The target is an SCP domain-containing protein from Cyanophyceae.

Target sequence: MGKFKVKAGLLATVVLLNVSLVQQAQASVSQEVIQLVNQARSQGRLCGNQRFASTQSVSINASLNRAAQAHSSDMAARQQMSHTGSNGSSAGQRAKQAGYGSTFVAENVGLGYTSASAVVNGWLKSPGHCRNIMNPAYNEAGVGAVRGRDGRLYWTMKLGRNR

Starting minibinder sequence: MALFIYDVSFDENDDEGLFWAILQALYNFQDKGFNIKKASDEELLERYKEFRRENGLTRPDDEVKAVFEKAVKKLRQ

In silico complex, binder last:
């Protein structure tokens, strides 16, 4: 009886630690981008000529992550940056297909940026992309980044409202 | 040059989404040289109706107008 408990406890501890480490690695790209996005949202800013006040943080959503990751994979496979999926899908349709409870989404895409900081700074300098980031109607987000055969990263961020 | 122009997709399925989409459209008009601060509310509406036609947006004008008026009120603050 004690031998089973000791071995079972050790095996359960190792399995739980490995699952935790894998989950942290899978979330790290989304966490890094969303932390930078939330820094921008917390300070307010001008996007072109439109002033945005500080607003609440967005939280990472698993369905938006799946949709963003799938769209980055699609763009990378085609080596084509687009808001239209290879099957003709819109950003809202892809979010719903991934299980998101709303089609009220925005989408920022980027190509060739080598870090989360670079792509977020690039988006913030573009008025339209900046307005998507600063829009207080969104409360959730997801991120994908996939390297194409051309060696470049294809970035997708989806912002959404689920309510 | 290695950088591409990035675009944005909006989905206008409800009035809150439509409200924010209208505000963004008005500021995009200003980015392209339309003076949204000096235009009358009627001039803004006519420009927005033109934008809707250009983009194939089909929600009936009378449903859109009430949300548009709220967006213009926000713009004027």
């Amino acid at each position: 009886m004690g031998k089973f408990k000791v071995k079972a406890g050790l095996l359960a501890t190792v399995v739980l630690l490995n699952v935790s480490l894998v989950q942290q690695a899978q979330a790290s790209v989304s966490q890094e981008v969303i932390q930078l996005v939330n820094q921008a949202r917390s300070q307010g800013r001008l996007c072109g000529n439109q002033r945005f006040a500080s607003t609440q943080s967005v939280s990472i959503n698993a369905s938006l992550n799946r949709a963003a990751q799938a769209h980055s994979s699609d763009m990378a496979a085609r080596q084509q940056m687009s808001h239209t999926g290879s099957n003709g899908s819109s950003a809202g349709q892809r979010a719903k297909q991934a299980g998101y409870g709303s089609t009220f989404v925005a989408e920022n895409v980027g190509l060739g940026y080598t870090s989360a900081s670079a792509v977020v700074n690039g988006w913030l300098k573009s008025p339209g992309h900046c307005r998507n980031i600063m829009n207080p109607a969104y409360n959730e987000a997801g991120v994908g980044a996939v390297r194409g055969r051309d060696g470049r990263l294809y970035w997708t961020m989806k912002l959404g409202r689920n309510r | 040059m290695a950088l591409f122009i990035y675009d944005v997709s909006f989905d206008e399925n409800d009035d809150e989404g439509l409200f924010w989409a209208i505000l963004q459209a008005l500021y995009n008009f200003q980015d392209k040289g339309f003076n949204i601060k000096k235009a009358s509310d009627e001039e803004l509406l006519e420009r927005y109706k033109e934008f809707r036609r250009e983009n194939g947006l089909t929600r009936p004008d009378d449903e859109v107008k009430a949300v548009f008026e709220k967006a213009v009120k926000k713009l004027r603050q």

All structures and binding effects here are computed estimates that only experiments could confirm.

Binder A2 grazes target L111 and R152, while Y27, on the binder's first helix, rests against target N49, Q50 and R131. Should we expect A2->I/Y27->I to leave binding intact, or change it? Predicted binding changes for the worse, and the starting design stays. The variant has no reliable pose, so a need for the broad aromatic ring is only a guess.

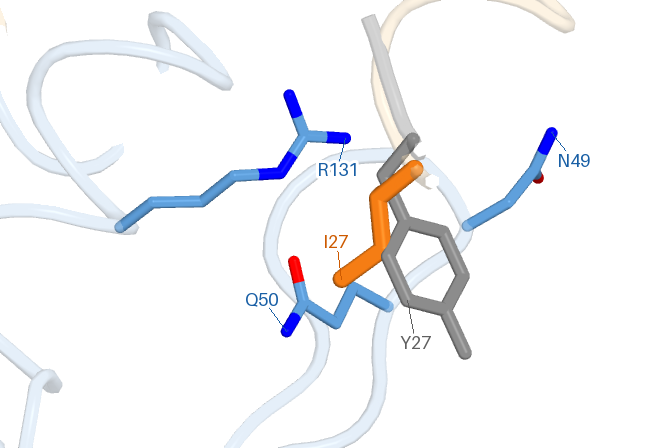
Y27->I is overlaid on the earlier pose near target N49, Q50 and R131, with the old side chain gray, the new one orange and target residues blue. Dashes in these pictures mark polar contacts in a single prediction; some don't hold up in repeat predictions, and the text doesn't count them.

On the binder's first strand, Y6 lies against target H129 and D7 against target H83, each with a backbone hydrogen bond. Does Y6->Q/D7->L gain or lose affinity? It is predicted to lose affinity, and cannot be placed with confidence. Backbone bonds need no particular side chain, so perhaps the original side chains help position the strand.

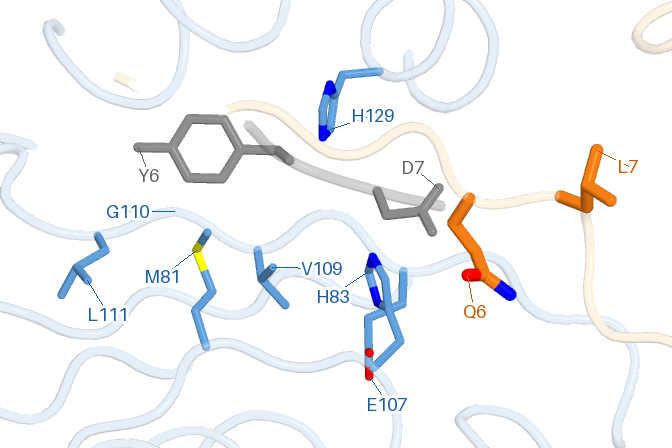
Y6->Q/D7->L is overlaid on the earlier pose near target H83 and H129.

Binder strand residues L3 and V8 only brush target Y113 and N132, respectively. Does L3->E/V8->F compromise recognition? No, predicted recognition is about the same, and neither replacement is kept. Binder E3 meets target M81 and pairs backbones with L111, while binder F8 contacts target A106. Binder S9 gains a hydrogen bond to target T103, and binder D14 a salt bridge to target R163. These added contacts leave the neutral result unexplained.

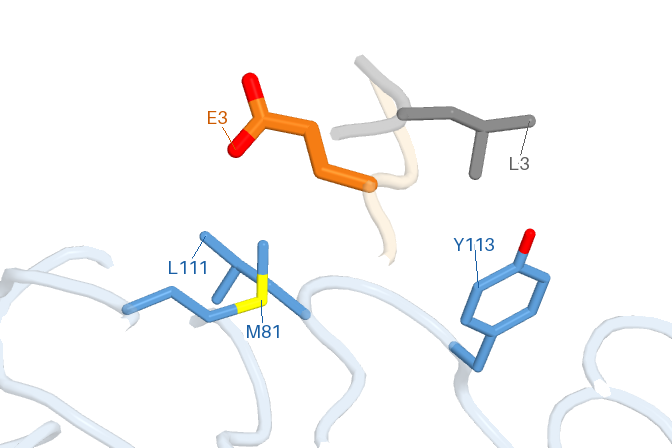
L3->E is shown with target M81, L111 and Y113.

Binder Y6 leans on target H129, and S9, farther along the strand, on target A91. If we introduce Y6->S/S9->D, does binding go down? Yes, computed binding drops. No dependable pose emerges, and either the lost ring or the added negative charge could be responsible.

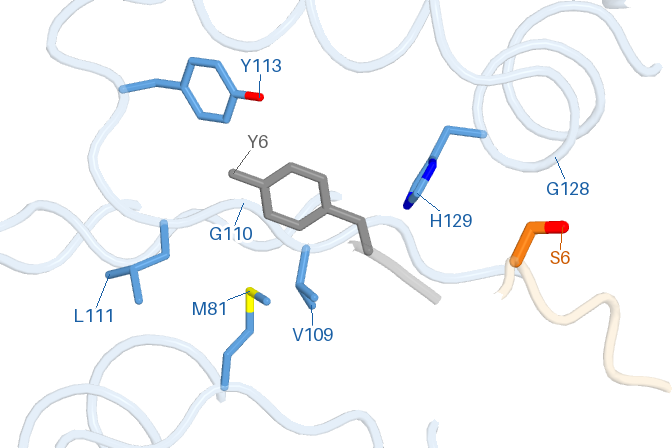
Y6->S is overlaid on the earlier pose near target G128 and H129.

Y6->M/D31->H alters the same binder tyrosine along with helix residue D31, which forms a salt bridge with target R131. Does it raise, lower or preserve binding? It lowers predicted binding and leaves the pose uncertain. Plausibly, flexible methionine is a poor substitute for a ring, or mostly neutral histidine for an acid.

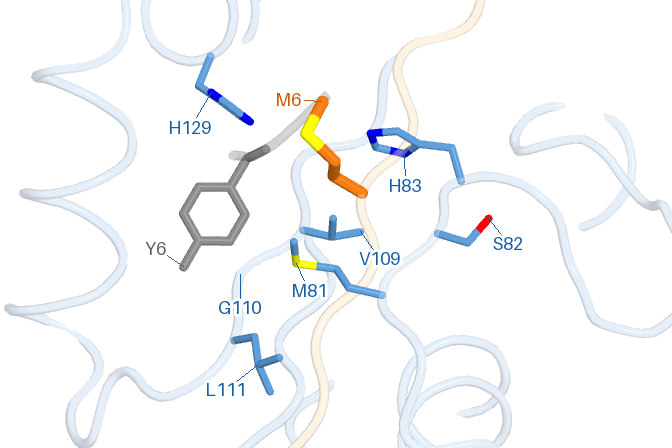
Y6->M is overlaid on the earlier pose near target H83 and H129.

Binder loop residue A2 skims target L111 and R152, and binder helix residue E16 forms a salt bridge with target R161. Is A2->V/E16->D deleterious? Yes, by prediction, and there is no trustworthy pose to inspect. Aspartate keeps the charge but is shorter, so it may struggle to reach the arginine.

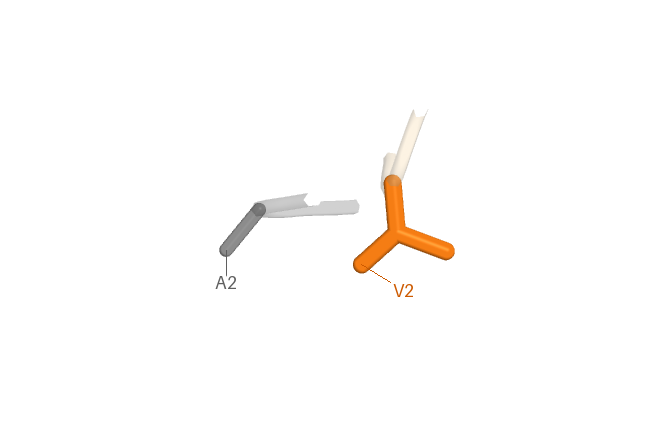
A2->V is overlaid on the earlier pose, with no target residue close enough to draw.

Binder loop residue D11 lightly touches target T103 and F104, while binder Y27 covers target N49, Q50 and R131. Should D11->V/Y27->D leave binding intact? Modelled binding worsens, with no settled pose. An acid near target R131 looks attractive, but may not repay the loss of the ring's packing surface.

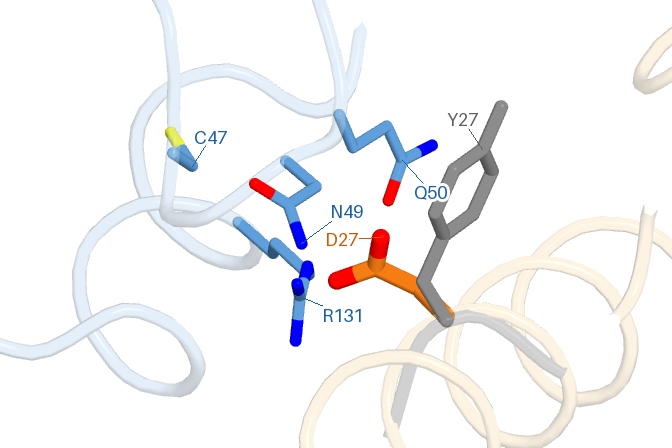
Y27->D is overlaid on the earlier pose near target N49, Q50 and R131.

V8->I/Y27->I removes that ring again and enlarges binder V8, which scarcely reaches target N132. Is affinity gained or lost? Predicted affinity is lost, and the placement is again unreliable. Each of these trials lacking binder Y27 fares worse, which suggests the tyrosine matters, although none changes it alone.

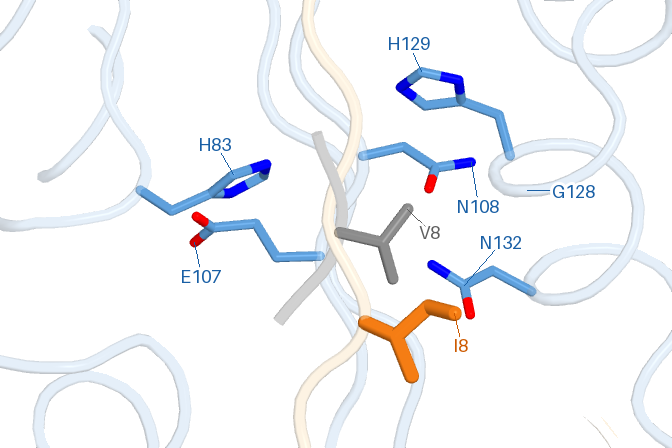
V8->I is overlaid on the earlier pose near target E107, N108 and N132.

Binder strand residue F4 makes only glancing contact with target M81, as binder helix residue Q30 does with target N49. Does F4->I/Q30->V compromise recognition? No, predicted recognition improves greatly, and this becomes the best design so far. Binder I4 nestles among target Y113, W123 and H129, and binder V30 lies against target N49. Binder D31 gains hydrogen bonds to that asparagine, and binder S9 bonds to the backbone of target T103. A compact, branched hydrophobic group probably suits the aromatic pocket, though either replacement could drive the gain.

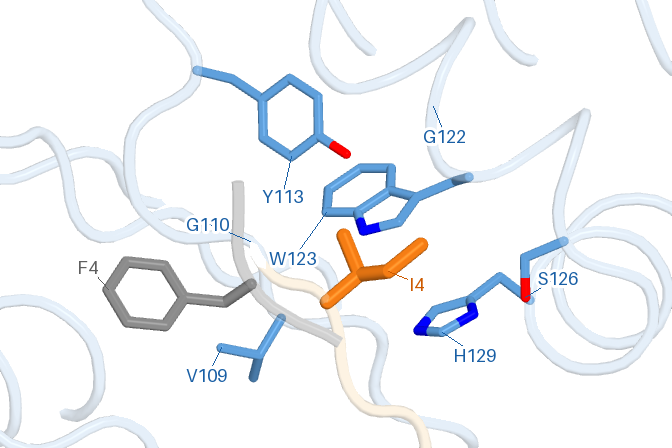
F4->I is shown near target Y113, W123 and H129, with the old binder overlaid on the new pose.

Binder I4 now occupies that pocket, while binder Y6 contacts target G128 and H129. If we introduce I4->H/Y6->W, does binding go down? Yes, it is predicted to fall below that of the best design so far. Binder H4 hydrogen-bonds to target Y113 and binder W6 keeps the tyrosine's contacts, but binder V30 and D31 let go of target N49. The new hydrogen bond may not cover the cost of burying a polar ring.

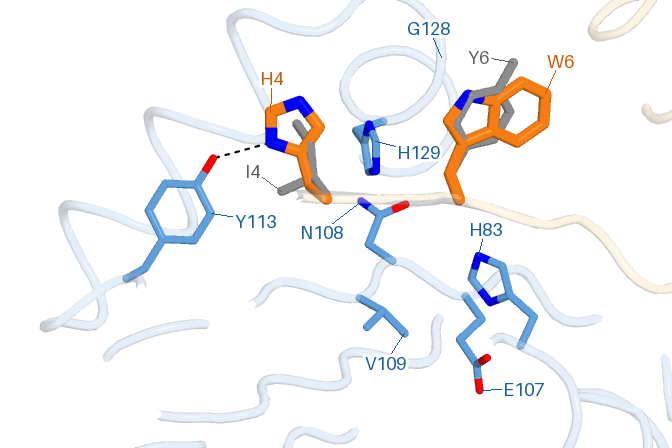
I4->H/Y6->W is shown with target Y113, G128 and H129.

Beside I4 in its pocket, binder L3 now touches target M81 and pairs backbones with L111. Does L3->S/I4->L raise, lower or preserve binding? It lowers computed binding. Binder S3 keeps the same partners, and binder L4 holds the pocket and adds target G122, yet binder S9 and N28 lose hydrogen bonds to target T103 and R131, respectively. Leucine's different branching may shift the fit, or serine may bury too little surface.

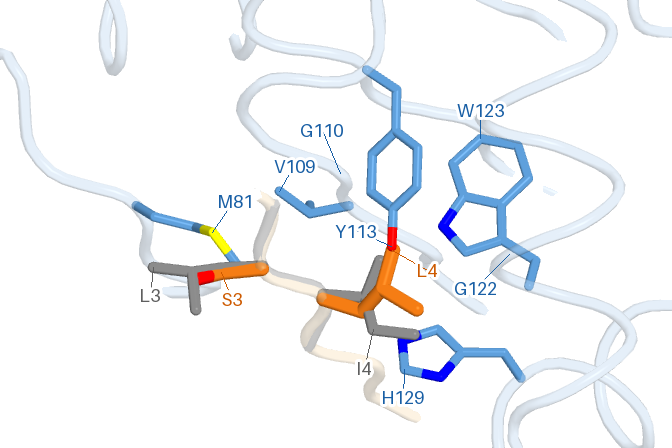
L3->S/I4->L is shown with target M81, Y113, G122 and W123.

Binder strand residue I5 presses against target M81, S82, H83 and V109, while binder helix residue G17 hardly reaches target F104. Is I5->S/G17->A deleterious? No, it is predicted to be highly advantageous, and both replacements join the best design so far. Binder S5 keeps the backbone pairing with target V109 and adds hydrogen bonds to H83, although binder D7 loses its backbone bond to that histidine. Binder A17 rests on target F104. Serine may suit the histidine better, while alanine may fill a gap and steady the helix; their shares cannot be separated.

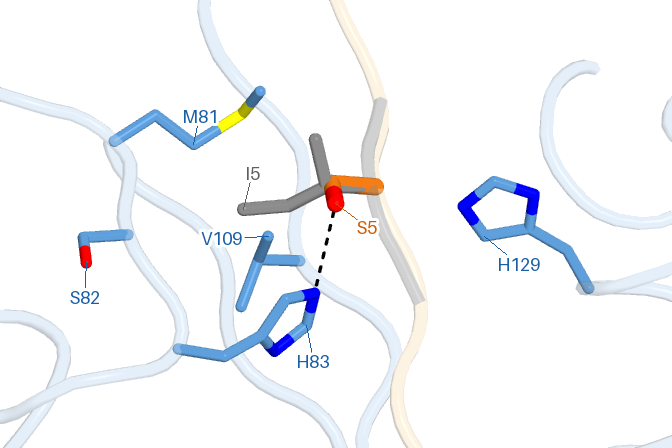
I5->S is shown with target M81, S82, H83, V109 and H129.

Binder Y6 sits against target G128 and H129, and binder E16 now forms salt bridges with target R161 and R163. Should we expect Y6->W/E16->R to change binding? Yes, for the worse in the prediction. Binder W6 preserves the old contacts, but R16 finds no stable partner, and binder D14 loses its bridge to target R163. Repulsion between like charges is the likeliest explanation, though tryptophan may contribute.

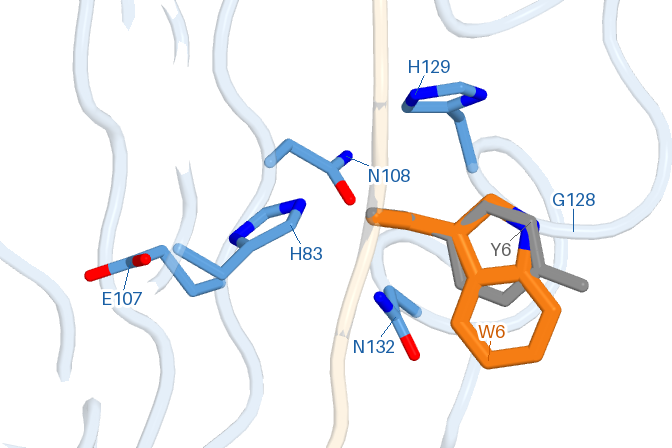
Y6->W is shown with target H83, G128 and H129.

On the binder helix, A17 meets target F104, while Q24 lies along target R131 and hydrogen-bonds to N132. Does A17->G/Q24->M gain or lose affinity? It loses predicted affinity. Binder G17 only grazes target F104, and binder M24 contacts target F52 and R131 without the hydrogen bond. Contacts with target N49 also thin out, so the new hydrophobic contact seems insufficient to offset a less well seated helix.

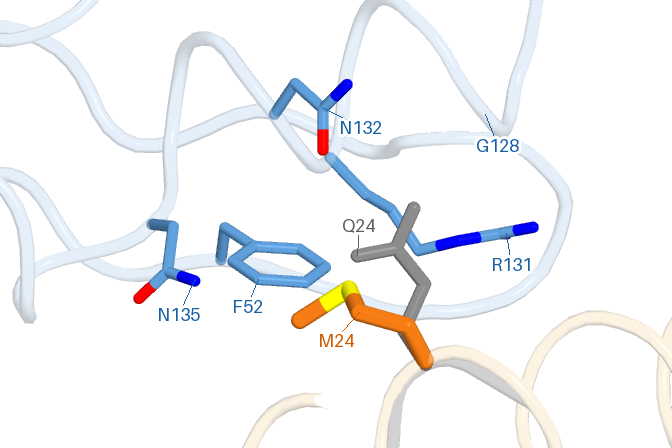
Q24->M is shown with target F52, R131 and N132.

Binder I4 sits among target Y113, W123 and H129, and binder S5 bonds to target H83. Does I4->F/S5->E compromise recognition? Yes, modelled recognition suffers severely. Binder F4 still reaches the pocket and E5 keeps the backbone bonds, but the side-chain bond to target H83 disappears, and binder Y27 and V30 slip off target N49. The larger side chains may crowd the strand and displace the helix.

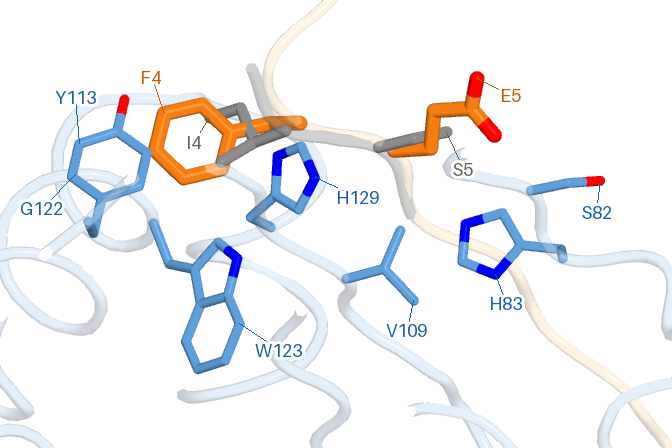
I4->F/S5->E is shown with target H83, Y113, W123 and H129.

Binder A2 now rests on target Y113, and binder L3 on target M81 and L111. If we introduce A2->F/L3->V, does binding go down? Yes, predicted binding drops. Binder F2 adds target G112, while binder V3 keeps its backbone bond to target L111 but no longer packs against it. Binder Q24 gains hydrogen bonds, yet the helix loses contacts with target N49. Valine may be too short, or phenylalanine may nudge the binder aside.

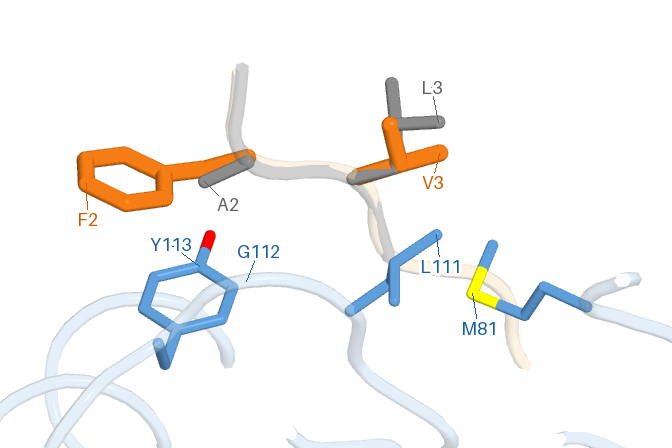
A2->F/L3->V is shown with target M81, L111, G112 and Y113.

The best design overall carries F4->I/I5->S/G17->A/Q30->V. It has a confidently modelled interface and is predicted to bind far better than the start.

Final sequence: MALISYDVSFDENDDEALFWAILQALYNFVDKGFNIKKASDEELLERYKEFRRENGLTRPDDEVKAVFEKAVKKLRQ

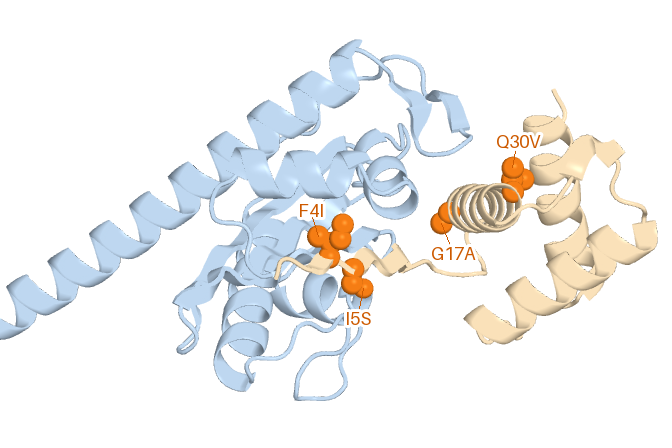
The final complex shows the target in pale blue and the binder in pale orange, with side chains that differ from the start as orange spheres.

What, then, does this target want? The predictions favor a binder strand that pairs backbones with target V105, E107, V109 and L111. Along it, they favor leucine at binder position 3 against target M81 and L111, isoleucine at 4 in the aromatic pocket, a small hydrogen-bonding serine at 5 beside target H83, and tyrosine at 6 against target H129.

In and near the binder helix, they favor acidic D14 and E16 facing the target's R161 and R163 patch, small nonpolar A17 on target F104, and aromatic W20, never varied here, across target F104, N135, P136 and A137. Farther along the binder, polar Q24 and N28, aromatic Y27, compact V30 and acidic D31 engage the surface around target N49 and R131.

The predictions disfavor bulk at binder positions 4 and 5, a positive charge at 16, glycine at 17, and giving up either interface tyrosine. Because every trial pairs its replacements, each of these preferences remains an inference.